Reshaping a Minibinder Against a CheX-like Protein

A threonine on an exposed strand of the target lay where a strand and a helix of the binder came together. The target was a chemotaxis phosphatase CheX-like domain-containing protein from Thermodesulfobacteriota, and its partner was a 94-residue minibinder. All structures and effects on binding here were computed, so they are informed guesses rather than measurements.

Target sequence: MDLDLQKQIIDSTQAVFDTMLMMPLTPGMSLAEKVYEFKNSISGMLGFAGEIQGMLTIHCPQEVAFAITSALLGMDVDEVDADVKDTVGEMANMILGGIKDGFTEHGVEINLAVPTVLAGRSYRVSGMDDASWTTVPFYLDEGELLVELKLKAPK

Starting binder: DEDGKEKVQLLLRDKNGDVIQEESDFESEDDDEVEIEIKLSDGTTLTIKIKPGDVDDDKVDELFDALFKLHIAQADNPEKVQEALEELLDIIRR

The binder's third strand paired its backbone with target V117 and A119, while its first helix lay across the neighboring sheet. Both touched the threonine, T116. Below, every swap is in the binder, and the residues it contacts are the target's.

Trial 1 was V34->Q + T45->V. Strand residue V34 had rested against target Y123, while binder T45 had no lasting contact. With these swaps, the design ended up a stronger predicted binder, and both were kept. Q34 still touched Y123 and added a hydrogen bond to the S122 backbone. Its amide plausibly secured this end of the strand, though neither swap was tested alone.

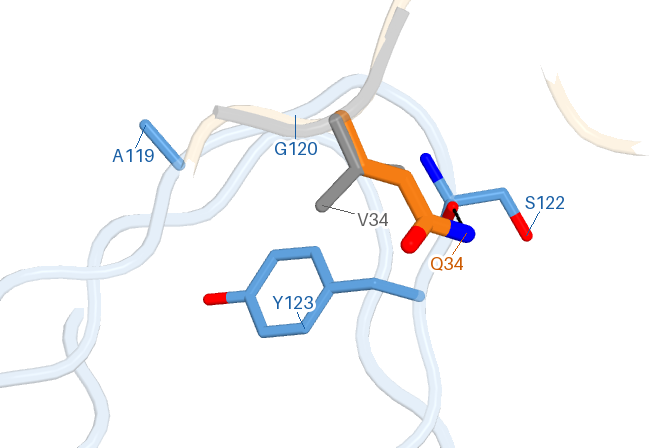
V34->Q near target S122 and Y123, with the old side chain gray, the new one orange and target residues blue. The close-ups each come from a single predicted structure, whose polar contacts are dashed; the discussion ignores those that don't recur across predictions.

Trial 2 was E37->M + D61->E + L67->M. E37 had sat near the like-charged target D86. On the helix, D61 had hydrogen-bonded to S126, and L67 had touched M45 and T116. The variant was predicted to keep roughly the same affinity and was set aside. M37 removed a repulsion and E61 reached the G127 backbone, but M67 only grazed its neighbors, so gains and losses may have canceled.

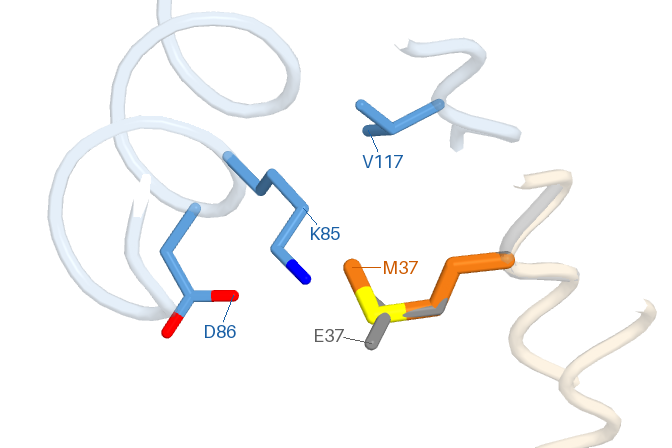
E37->M beside target K85, D86 and V117.

Trial 3 was Q34->E + I36->V + F64->M. Q34 had contacted target S122 and Y123, I36 had touched L118, and F64 had covered M45, L118, V125 and S126. The prediction was far worse binding. V36 kept its contact, but E34 lost Y123, and M64 lost L118 and V125. A flexible methionine may have filled this largely nonpolar patch less well than a ring.

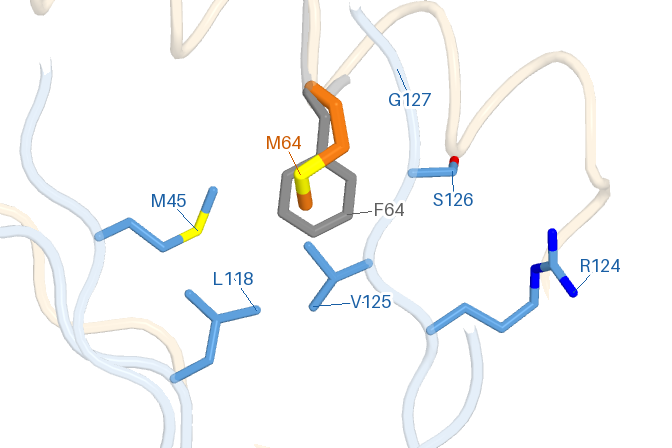
F64->M among target M45, L118, V125 and S126.

Trial 4 was D61->N + A75->N. D61 had bonded to target S126, while A75 nestled among F48, A49 and N111 through A113. Carrying both, the binder formed a far weaker modelled interaction than the best design so far. N61 gained hydrogen bonds and N75 bonded to the N111 backbone, but N75 lost F48, A49 and L112, and binder Q74 and D76 also lost contact. Asparagine probably kept the helix end from seating closely.

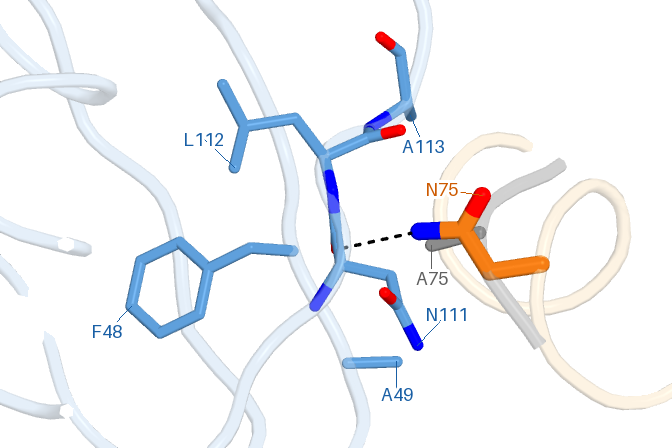
A75->N beside target F48, A49, N111 and A113.

Trial 5 was D57->F, at a helix position that had formed a salt bridge with target R124. The swap yielded a stronger predicted binder and was carried forward. F57 lay against R124, and binder V60 now touched it too. Arginine offers a flat guanidinium group and an aliphatic stalk, and covering these apparently outweighed the ion pair.

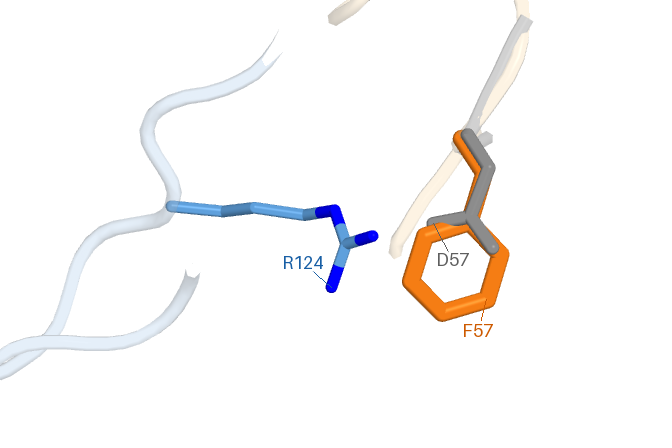
D57->F beside target R124.

Trial 6 was D31->P + E37->I + S41->F. In the loops, D31 had made no lasting contact and S41 had grazed target V114, while E37 on the strand lay near D86. The variant was predicted to gain affinity and became the best design so far. P31 met R121 through packing and a backbone hydrogen bond, I37 kept the strand pairing without the repulsion, and F41 covered A113 and V114. Any of these could have contributed.

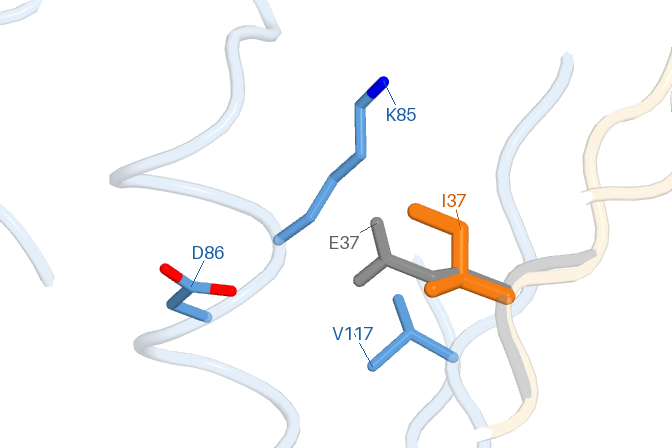
E37->I beside target K85, D86 and V117.

Trial 7 was I38->V + P52->T + I72->V. I38 had leaned on target T116, I72 had touched A49 and Q53, and loop residue P52 had no steady partner. Computed binding was worse. V72 kept its contacts, but V38 scarcely reached T116, and T52 only brushed S122. Binder P31 lost its packing against R121, and Q34 its bond to S122. The shorter strand residue or a loosened loop may have been responsible.

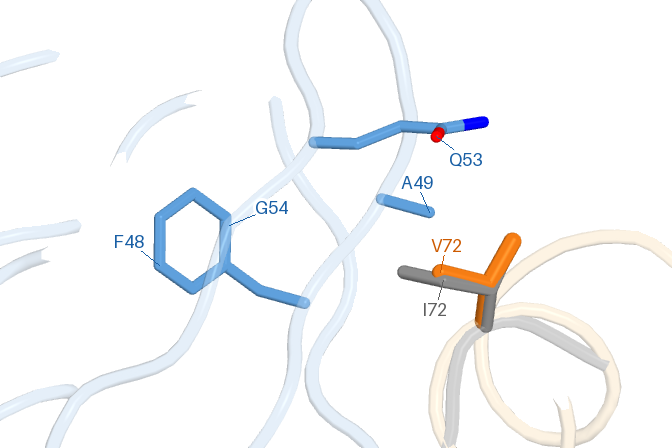
I72->V near target A49 and Q53.

Trial 8 was K39->P + V60->Q + I72->V. K39 had formed a salt bridge with target D86, V60 had touched R124, and I72 had met A49 and Q53. With these swaps, the modelled interaction about matched that of the best design so far, which stayed. P39 traded the bridge for contact with V114, Q60 hydrogen-bonded to R124 and S126, and V72 kept its partners. New contacts perhaps offset the lost bridge and binder P31's lost packing.

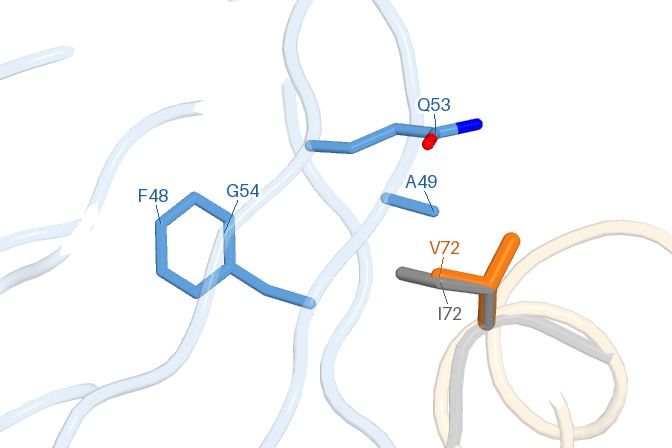
I72->V with target F48, A49, Q53 and G54.

Trial 9 was P31->Y + H71->D + Q74->W. P31 had contacted target R121, and Q74 had touched A113. H71 had filled a pocket of L46, G47, M55, A113 and P115, hydrogen-bonding to T116 and the G47 backbone. The design ended up a far weaker predicted binder. D71 retained only G47 and A113, Y31 lost the backbone bond, and several other contacts lapsed, although W74 reached V114. A short, charged aspartate in a mostly nonpolar pocket was a likely cause, but was not isolated.

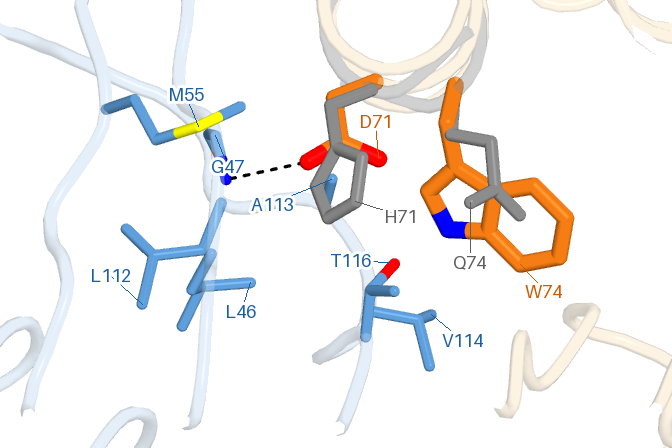
H71->D + Q74->W among target G47, M55, A113, V114 and T116.

Trial 10 was N77->E, at a loop position without a steady target contact. The variant was expected to retain about the same affinity and was not adopted. E77 found no partner either, which presumably made its charge unimportant.

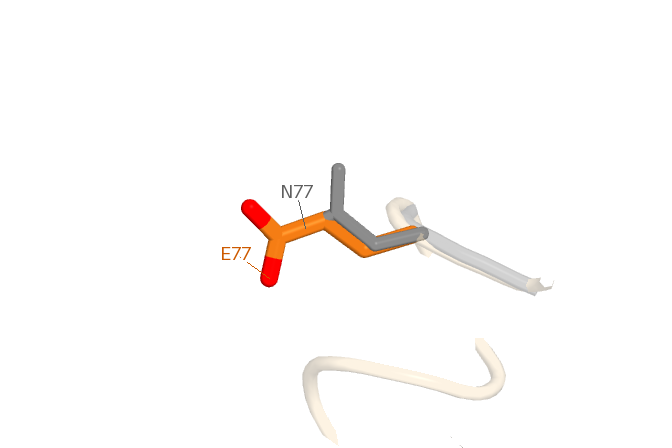
N77->E, with no target residue near enough to draw.

Trial 11 was L67->S + A75->M. L67 had touched target T116, and A75 had fitted against F48, A49, N111 and A113. Here the prediction was worse binding. S67 hydrogen-bonded to T116 and M75 lost N111, while the binder's strand gained some contacts but gave up Y123 and L118. Less bulk at one helix site and more at another may have shifted the binder.

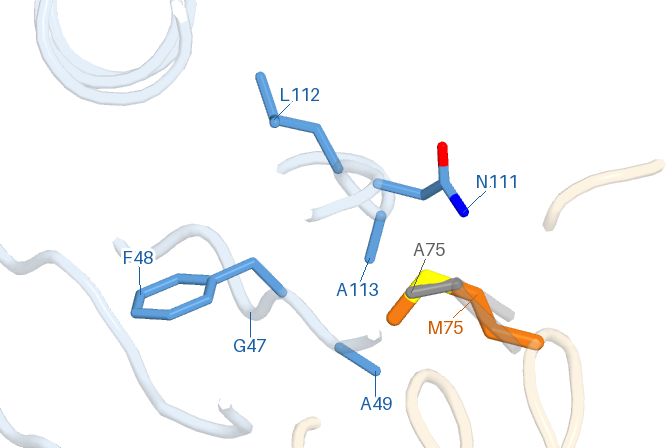
A75->M beside target F48, A49, N111 and A113.

Trial 12 was E33->V, in a loop that had skimmed target A119, G120 and R121. Carrying valine, the binder roughly matched the best design so far in predicted strength, and the swap was dropped. V33 only skimmed A119 and G120, probably too lightly to matter.

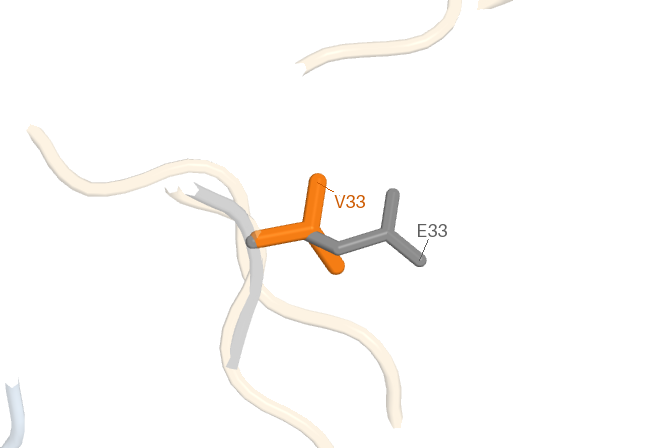
E33->V, with no target residue near enough to draw.

Trial 13 was E6->G + K39->P. Loop residue E6 had no lasting contact, and K39 had paired with target D86. These swaps left a far weaker predicted binder. P39 again exchanged D86 for V114, and G6 found no partner. Since trial 8 had tolerated that proline, the contacts did not explain the drop. Glycine may have loosened the binder's own fold.

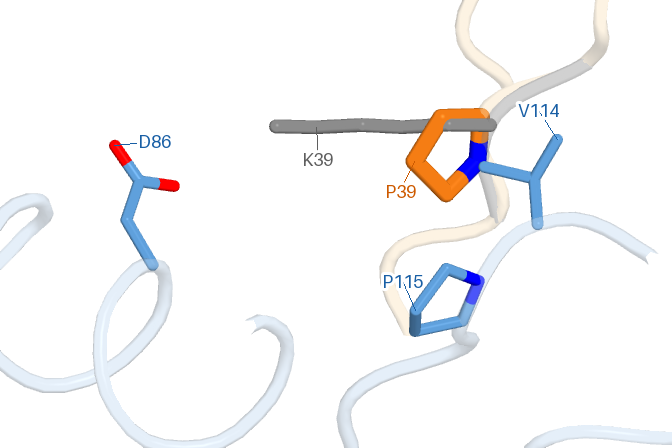
K39->P near target D86, V114 and P115.

Trial 14 was K39->P + I72->V, replacing the lysine paired with target D86 and the isoleucine against A49 and Q53. Affinity was predicted to hold about steady, and neither swap was kept. P39 touched V114 and V72 kept both neighbors. This suggested that the salt bridge was dispensable and that E6->G, alone or with the proline, had hurt trial 13.

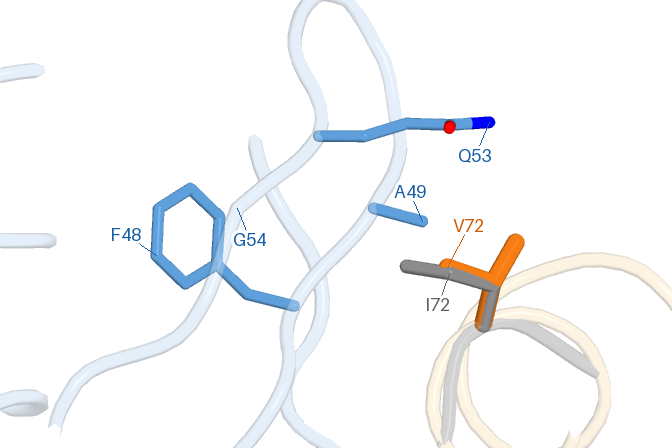
I72->V beside target A49 and Q53.

Trial 15 was V60->Q, where valine had rested against target R124. Computed binding was about the same, so valine stayed. Q60 kept that contact and hydrogen-bonded to R124 and S126, but these bonds may only have replaced bonds to water.

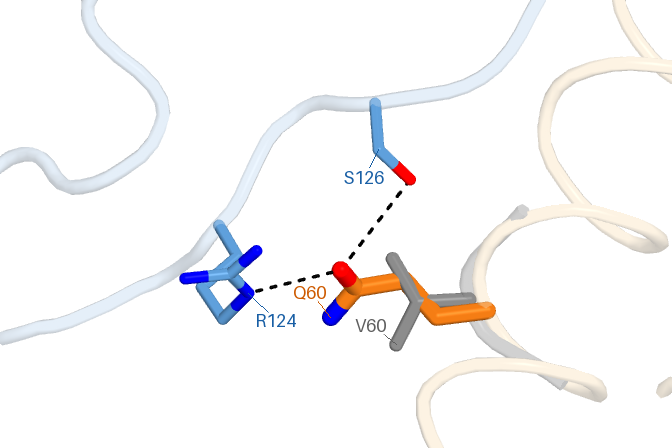
V60->Q beside target R124 and S126.

Trial 16 was I72->V alone, at the helix position against target A49 and Q53. With valine, the modelled interaction about equaled that of the best design so far, which was retained. Both contacts survived the loss of a methyl group, implicating the other swaps in trial 7.

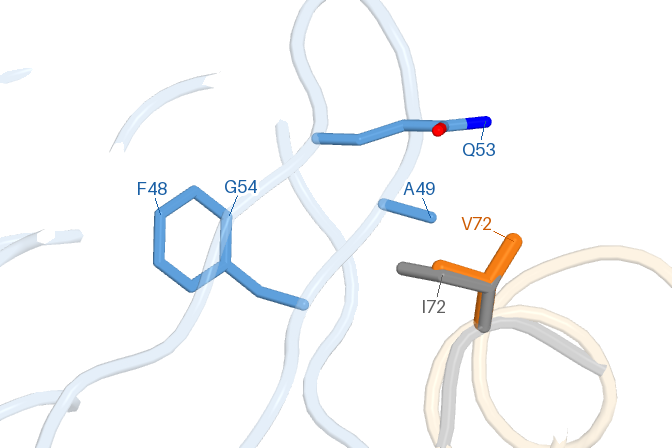
I72->V among target F48, A49, Q53 and G54.

The overall best design came from trial 6 and carried D31->P + V34->Q + E37->I + S41->F + T45->V + D57->F. Its interface was confidently modelled, and it was predicted to bind far better than the start.

Final binder: DEDGKEKVQLLLRDKNGDVIQEESDFESEDPDEQEIIIKLFDGTVLTIKIKPGDVDFDKVDELFDALFKLHIAQADNPEKVQEALEELLDIIRR

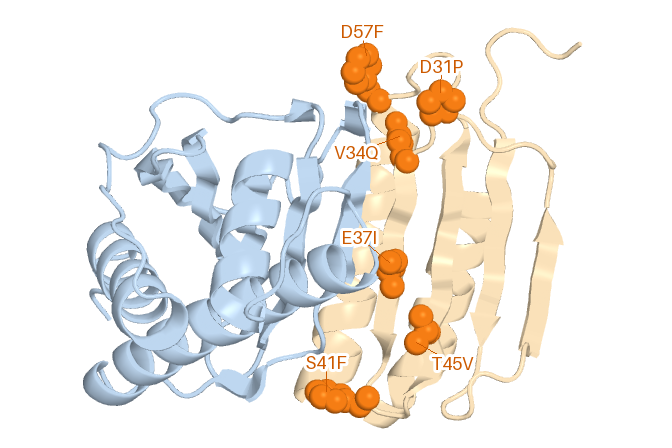
The whole final complex, with the target pale blue, the binder pale orange and the changed side chains as orange spheres.

For this target, the predictions favored a binder strand paired with target V117 and A119, bearing glutamine at position 34 and isoleucines at 36 through 38, flanked by proline at 31 and phenylalanine at 41. On the helix, they favored an aromatic ring at 57 against target R124, the only gain traced to a single swap. Combined swaps pointed to phenylalanine at 64 over target M45 and L118, leucine at 67, histidine at 71 bonded to target G47 and T116, and a small residue at 75. Binder F68 also made broad contact but was never varied.

The predictions argued against a short acid at 71, extra bulk at 75, losing the ring at 64 and possibly glycine at 6. Positions 33, 60, 72 and 77 tolerated the swaps tried, and added hydrogen bonds did not reliably raise predicted affinity.